# Designing a minibinder for a PUA-like domain-containing protein

The target is a PUA-like domain-containing protein from Pezizomycotina.

Target sequence: MEKSTSHIFMSIKPEHIQNIASRSKNHEYRTYLLPPTITHIWFYTTSPIKRIEYVARISPGKVPGEVSDDGGIGNAEFNAGLKQSKYGYEILVLWKLKMSVSLEMALVEGFLKGAPQKYCWVSSDFLQRFRLDGQDLVFSVDG

Starting binder: DEEEDLAYDLLYIRAVELMKEKGLSFKAAFAKAVKQMGMKLDPDEYDELVDVLRDWYEAERRLQ

Predicted complex (target, then binder):
């Protein structure tokens, strides 16, 4: 199955994605550096939601001191070196899927396989079926 | 990077084995598997991963 070089799936807790959608959180923090070709994350929201609900366009990884000091959740702690996370990814654009994808559907359709990973590449088949331009824009920092 | 992805697969497999062998909840089996494999996970990574792997386990059981 052909894989994107710019789109990934990644898990997120419900409270974190809700904070992103309300814009009280504007960066997602991880211990690992995403390859620079990655521009979009399709978020799988964990229990109790258990669905792919949102997709984001992200910045490249930022290190402490590079994240905006704007009161966003976690930003000050990250810049002060107080988080275990080594990298911050700004959420530049957020879309909500018109039809969210359950974990069961993702497994049946082969969009996700085996045990979960930190992130995995999104297939071309998934991107054809869930076209980004067909999803509902939640916000864009670009305007 | 590939080595870390394989470790998550092995962690999931081991947790499921422990559930079957010892009758543990997923959470308890996950904690035991992490310890047995000598994995070091920061608290935020641990909390999210246990939820993700439990979701996977439950979904696979329903699809059986």
């Amino acid at each position: 199955m052909e894989k994107s070089t710019s789109h990934i799936f990644m898990s997120i807790k419900p409270e974190h994605i809700q904070n992103i959608a309300s814009r009280s959180k504007n960066h997602e923090y991880r211990t690992y550096l995403l390859p620079p070709t990655i521009t979009h994350i399709w978020f799988y929201t964990t229990s109790p939601i258990k669905r792919i609900e949102y997709v984001a366009r992200i910045s490249p990884g930022k290190v402490p001191g590079e994240v905006s000091d704007d009161g966003g959740i976690g930003n000050a702690e990250f810049n002060a070196g107080l988080k275990q996370s080594k990298y911050g990814y700004e959420i530049l654009v957020l879309w909500k899927l018109k039809m969210s994808v359950s974990l069961e559907m993702a497994l049946v359709e082969g969009f996700l396989k085996g045990a979960p990973q930190k992130y995995c590449w999104v297939s071309s088949d998934f991107l054809q079926r869930f076209r980004l331009d067909g999803q509902d824009l939640v916000f864009s920092v670009d305007g | 990077d590939e080595e870390e992805d394989l470790a998550y697969d092995l962690l999931y497999i081991r947790a499921v084995e422990l559930m079957k062998e010892k009758g543990l909840s997923f959470k308890a089996a996950f904690a035991k598997a992490v310890k047995q494999m000598g994995m070091k996970l920061d608290p935020d990574e641990y909390d999210e991963l246990v939820d993700v792997l439990r979701d996977w386990y439950e979904a696979e059981r329903r699809l059986q």

Every structure and effect reported here comes from computation rather than measurement.

## The binder's third helix

Trial 1. Is it true that E48Q, in the binder's third helix, would leave binding unaffected?

Result: No, predicted binding drops, and the starting design remains the incumbent, the best so far. Binder Glu48 forms a salt bridge with target Arg30, hydrogen bonds to Ser11 and rests against Ser11 and Lys13. Gln48 has similar reach but no charge. It hydrogen bonds to the target backbone at Ser11 and Lys13 and touches Ile12, which apparently does not make up for the lost salt bridge.

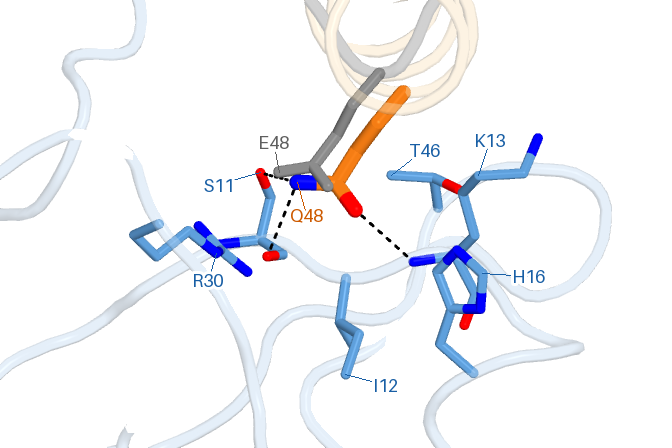
E48Q near target Ser11, Lys13 and Arg30, with the old side chain gray, the new one orange and target residues blue. Throughout, dashed lines are the polar contacts of just the one model drawn; the text counts only contacts that most of the models share.

Trial 2. Does E48A weaken binding?

Result: Yes, predicted binding falls sharply, and the incumbent stays. Alanine removes both the charge and the reach that let binder Glu48 meet target Ser11, Lys13 and Arg30. The variant cannot be placed reliably on the target, which suggests that this side chain helps anchor the helix.

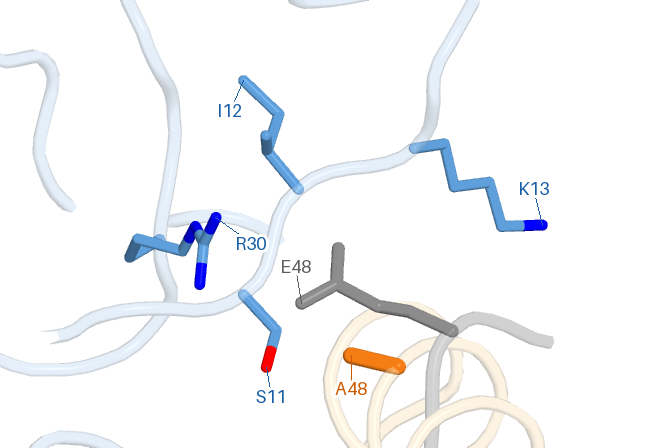
E48A with target Ser11, Lys13 and Arg30.

Trial 3. How would binding shift if the binder took on L63Y?

Result: It would probably weaken greatly, so the replacement is dropped. Near the end of the third helix, binder Leu63 lies against target Glu104, Leu107 and Val108, a largely nonpolar helical patch that suits leucine. Tyrosine's rigid ring may be too bulky there, though the modelled complex is too uncertain to show it.

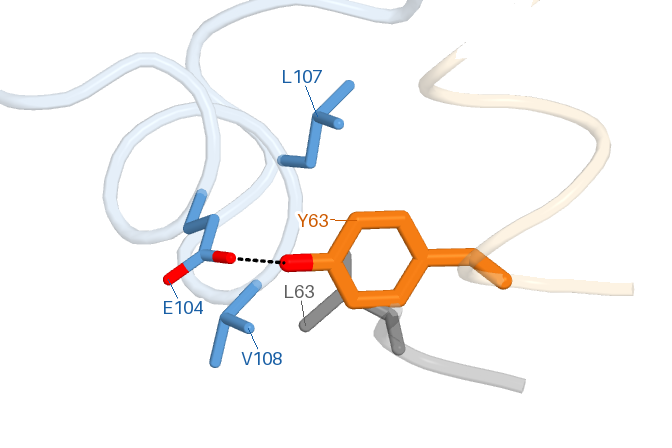
L63Y with target Glu104, Leu107 and Val108.

Trial 4. Suppose the budget covers only variants that improve binding. Does A59Y qualify?

Result: It does not; predicted binding goes far down, and the incumbent stands. Binder Ala59, a turn before Leu63, touches target Leu103. A gap that a methyl group can span may have no room for an aromatic ring. This is an inference, since the variant has no dependable pose.

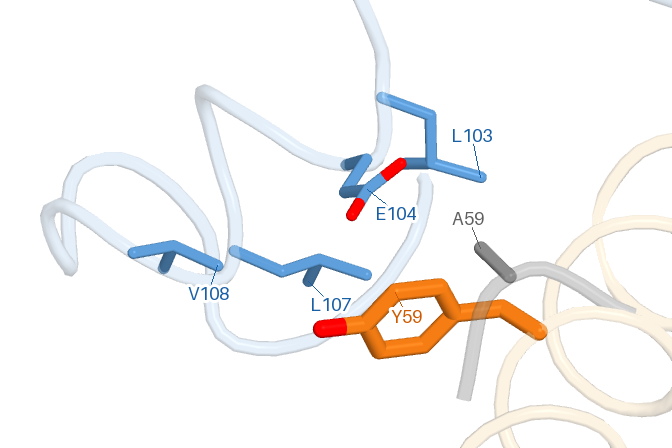
A59Y with target Leu103, Glu104, Leu107 and Val108.

Trial 5. Does the E48H variant gain or lose affinity compared with the incumbent?

Result: It loses predicted affinity and is set aside. Binder His48 still touches target Ser11 and finds a hydrogen bond to the Gln117 backbone, but gives up the Arg30 salt bridge, the Ser11 hydrogen bond and the Lys13 contact. Elsewhere, binder Trp56 loses its hydrogen bond to target Gly114. A shorter, mostly neutral side chain seems to hold this site less well.

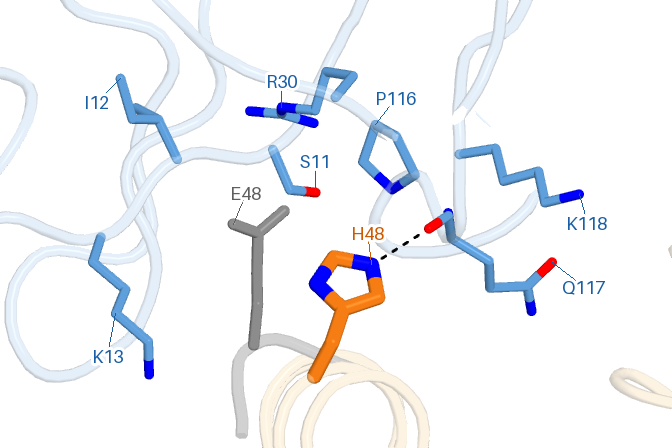
E48H with target Ser11, Arg30 and Gln117.

Trial 6. Is it true that D47T would leave binding unaffected?

Result: No, binding is expected to drop, so the binder keeps Asp47. This third-helix residue forms a salt bridge with Lys13 in a target loop, whereas threonine offers that lysine only a hydrogen bond. Losing the charge attraction is a plausible cause, although binder Asp55 also stops packing against target Ser47.

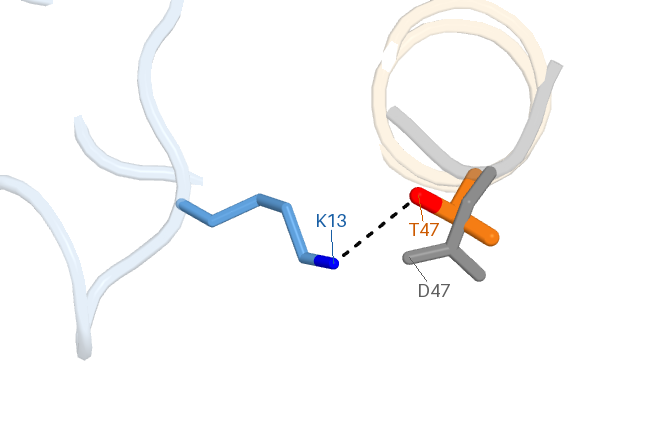
D47T with target Lys13.

## Around the target loop from Gly114 to Lys118

Trial 7. Does D9N, in the binder's first helix, weaken binding?

Result: No, it strengthens predicted binding, and this variant becomes the incumbent. Binder Asp9 sits against target Ala115, while Asn9 only grazes Ala115 and Pro116. The contacts alone do not explain the gain. Possibly a neutral amide is easier to accommodate beside these nonpolar residues than a carboxylate, which is costly to strip of water.

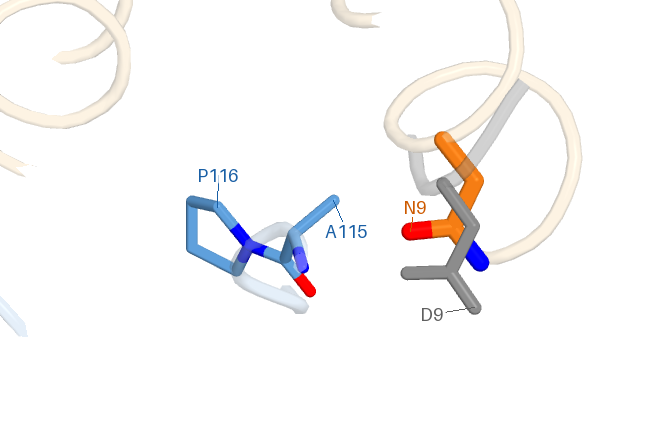
D9N with target Ala115 and Pro116.

Trial 8. How would binding shift if the binder took on W56N?

Result: It would probably strengthen, and the replacement joins D9N in the incumbent. From the third helix, binder Trp56 spreads over target Leu103, Leu107, Leu112, Gly114, Ala115 and Pro116, with a hydrogen bond to the Gly114 backbone. Asn56 touches just Gly114 and Ala115 and bonds to the Ala115 backbone.

The neighbours adjust too. Binder Val52 gains contact with target Ala115 and Gln117, and binder Leu53 with Gln117, while the first helix gives up some contacts. The smaller residue may let the loop settle against the third helix, so a side chain that touches less can still serve the interface better.

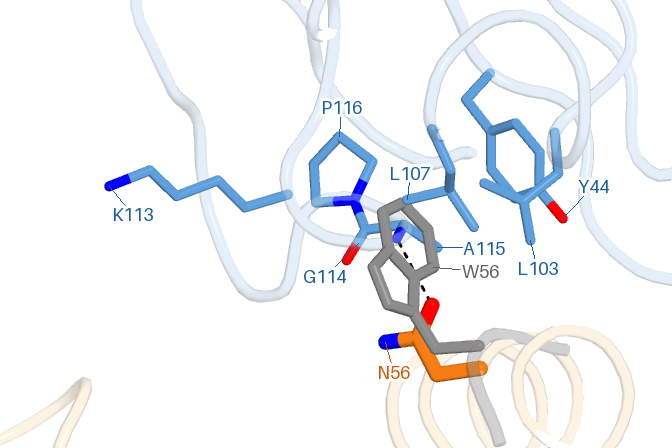
W56N with target Leu103, Leu107, Gly114, Ala115 and Pro116.

Trial 9. If only improvements in binding earn a place in the budget, does V52S qualify?

Result: It does not; computed binding falls steeply, and the incumbent is unchanged. Binder Val52, in the middle of the third helix, presses against target Ala115 and Gln117. Ser52 keeps Ala115 and hydrogen bonds to target Ser11 and the Pro116 backbone, but loses Gln117. Binder Glu45 gains bonds to target Thr31, while binder Glu48 stops packing against Ser11. New hydrogen bonds must compete with water, and here they seem a poor trade for valine's nonpolar bulk.

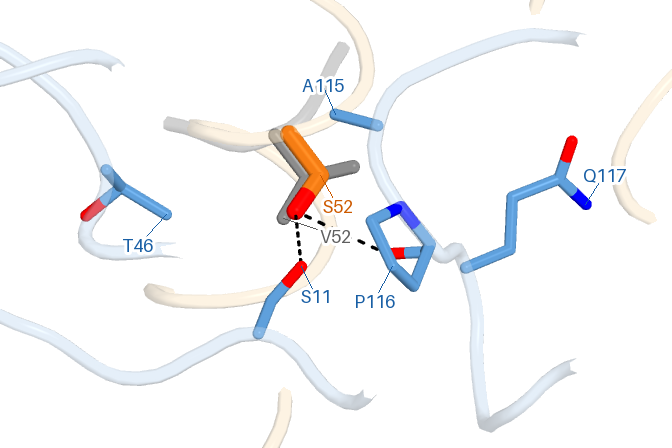
V52S with target Ser11, Ala115, Pro116 and Gln117.

Trial 10. Does the D5E variant gain or lose affinity relative to the incumbent?

Result: Neither; predicted affinity is about the same, and the replacement is not kept. In the binder's first helix, Asp5 and the longer Glu5 both merely brush target Gln117. Binder Asn9 picks up a hydrogen bond to that glutamine without evident benefit. Keeping the same charge at so marginal a contact probably changes little.

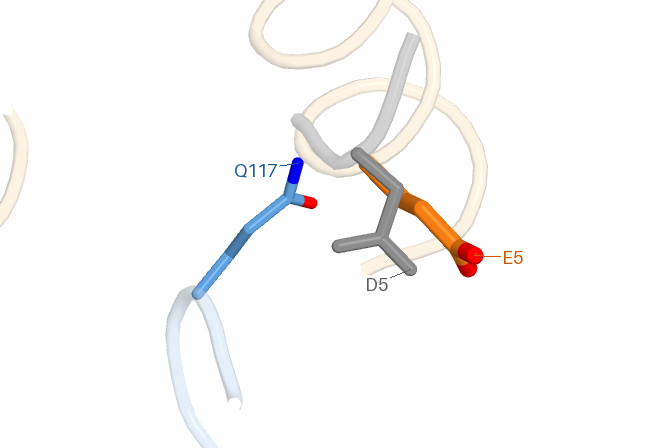
D5E with target Gln117.

Trial 11. Is it true that N56M would make no difference to binding?

Result: No, modelled binding drops, so the binder retains Asn56. Methionine touches target Gly114 but loses Ala115, and its side chain cannot supply the hydrogen bond to that backbone. Binder Val52 and Leu53 also lose the loop contacts that came with asparagine. New contacts from the first helix to target Pro116 and Lys118 apparently fail to compensate.

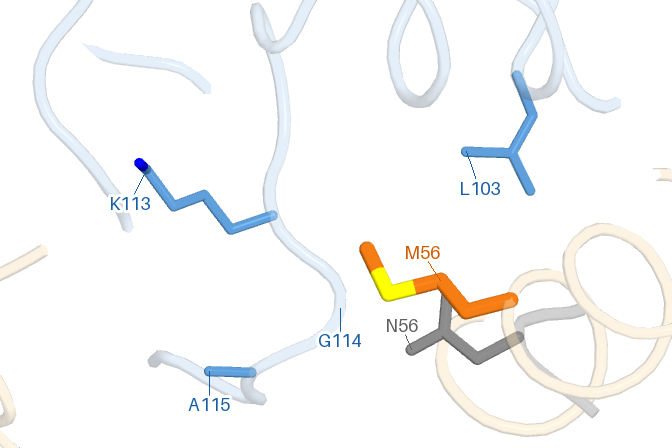
N56M with target Gly114 and Ala115.

Trial 12. Does N56I weaken binding?

Result: Yes, it is predicted to, and the incumbent holds. Binder Ile56 meets target Leu103 and Gly114, but the bond to the Ala115 backbone disappears, as does binder Val52's contact with Ala115. Together with methionine, this suggests that a compact polar group facing the loop backbone is worth more here than added nonpolar surface.

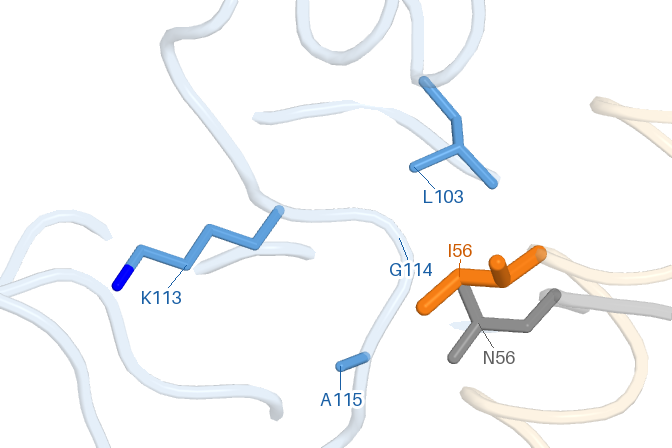
N56I with target Leu103, Gly114 and Ala115.

## Around target Ser11, Arg30 and Thr46

Trial 13. How would binding shift if the binder took on E48R?

Result: It would probably strengthen, and E48R is carried forward with D9N and W56N. In the outgoing incumbent, binder Glu48 touches target Ser11 and pairs with Arg30, but also lies near the negative Glu28. Arg48 rests against Ser11 and Arg30, removing the repulsion from Glu28 while bringing two positive charges together.

The contacts do not fully explain why this trade pays. Because the target presents both charges here, a long side chain of either sign may find partial support. That would fit the poorer predictions for glutamine, histidine and alanine, though those come from the starting design.

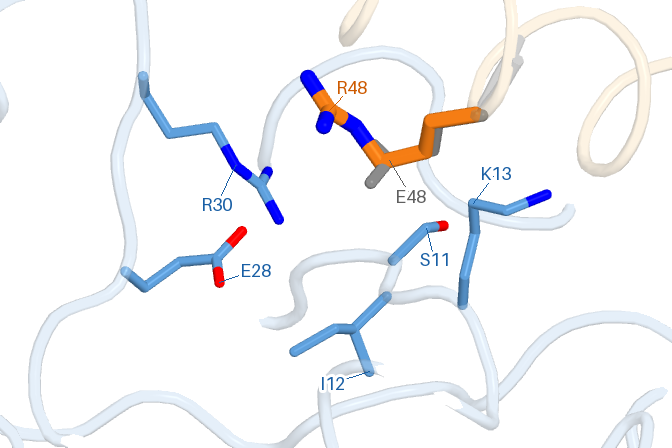
E48R with target Ser11, Glu28 and Arg30.

Trial 14. With funds only for variants that bind better, does V52A qualify?

Result: It does not; predicted binding goes down, and Val52 stays. Where the binder's valine packs against target Ala115 and Gln117, alanine only skims Ser11, Thr46, Ala115 and Pro116. Binder Arg48 also loses its contact with Ser11. As with serine, a smaller residue seems to leave this spot underfilled, despite new contacts from binder Glu4 and Glu45.

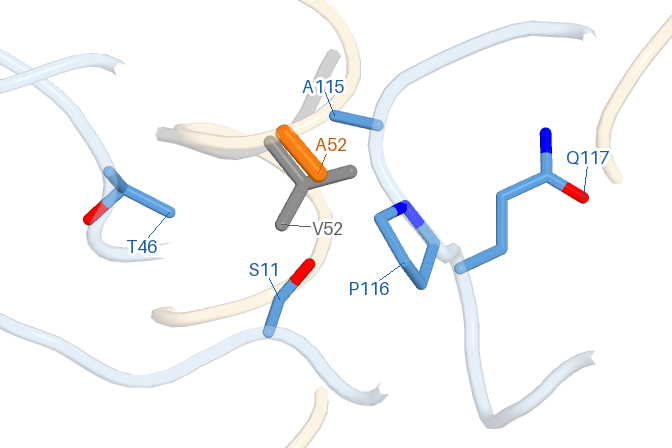
V52A with target Ser11, Thr46, Ala115, Pro116 and Gln117.

Trial 15. Does the R48A variant gain or lose affinity against the incumbent?

Result: It loses a great deal of predicted affinity and is discarded. Binder Arg48 reaches target Ser11 and Arg30, whereas Ala48 makes no lasting contact. The binder shifts, losing the salt bridge from its Asp44 to target Lys83 and the contacts of its Asp47 and Leu53 with target Lys13 and Gln117, respectively. Alanine's poor showing in both backgrounds supports an anchoring role for position 48.

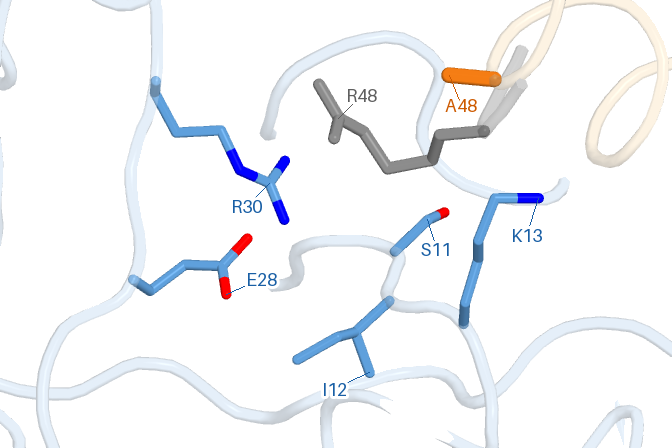
R48A with target Ser11, Glu28 and Arg30.

Trial 16. Is it true that E2Y, at the start of the binder's first helix, would leave binding unaffected?

Result: No, binding is predicted to drop, and the incumbent remains. Binder Glu2 has no consistent partner on the target. Tyr2 lies against target Ser11, Lys13 and Thr46, with the binder in a different pose. The third helix uses those same residues in the incumbent, so the tyrosine may compete for them and encourage a less favorable arrangement.

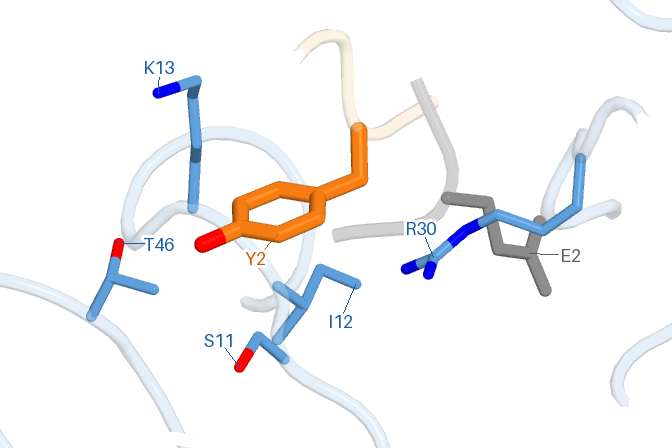
E2Y with target Ser11, Lys13 and Thr46, the old binder overlaid on the new pose.

Trial 17. Does D55V weaken binding?

Result: No, predicted binding looks essentially unaffected, and the incumbent keeps Asp55. This third-helix residue hydrogen bonds to target Tyr44 and Ser47 and touches Lys50, while valine retains only the Lys50 contact. Elsewhere, binder Asp44 and Asp51 lose their salt bridges, binder Asp42 gains contacts with target Lys83 and the Gln84 backbone, and binder Glu2 meets target Cys120. These changes may offset one another, but the contacts give no clear explanation.

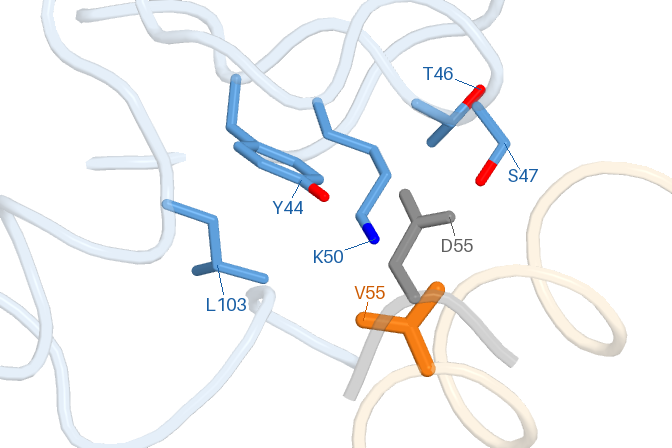
D55V with target Tyr44, Ser47 and Lys50.

## The interface as a whole

The best design carries D9N, E48R and W56N. It is predicted to bind far better than the starting design, and its interface is modelled with confidence.

Final binder: DEEEDLAYNLLYIRAVELMKEKGLSFKAAFAKAVKQMGMKLDPDEYDRLVDVLRDNYEAERRLQ

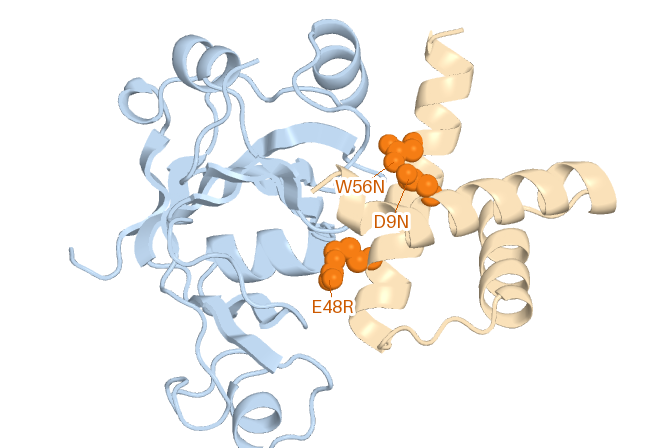
The final complex, with the target pale blue, the binder pale orange and the side chains changed by D9N, E48R and W56N as orange spheres.

The predictions favor an interface carried by the binder's third helix, especially positions 48, 52 and 56. Position 48 does best with a long, charged side chain reaching target Ser11 and Arg30, with arginine ahead of glutamate. Position 52 favors valine's nonpolar bulk against target Ala115 and Gln117. Position 56 favors asparagine, which bonds to the target's Ala115 backbone, over tryptophan, methionine or isoleucine.

Around this core, the predictions prefer aspartate to threonine at binder position 47, beside target Lys13, and neutral asparagine to aspartate at binder position 9. They support keeping binder Ala59 and Leu63 against the target helix bearing Leu103 and Leu107. Binder positions 5 and 55 each tolerate the one replacement tried.

The changes to avoid in the binder, on these predictions, are alanine, glutamine or histidine at 48, a smaller residue at 52, a nonpolar substitute for asparagine at 56, and tyrosine at 2, 59 or 63.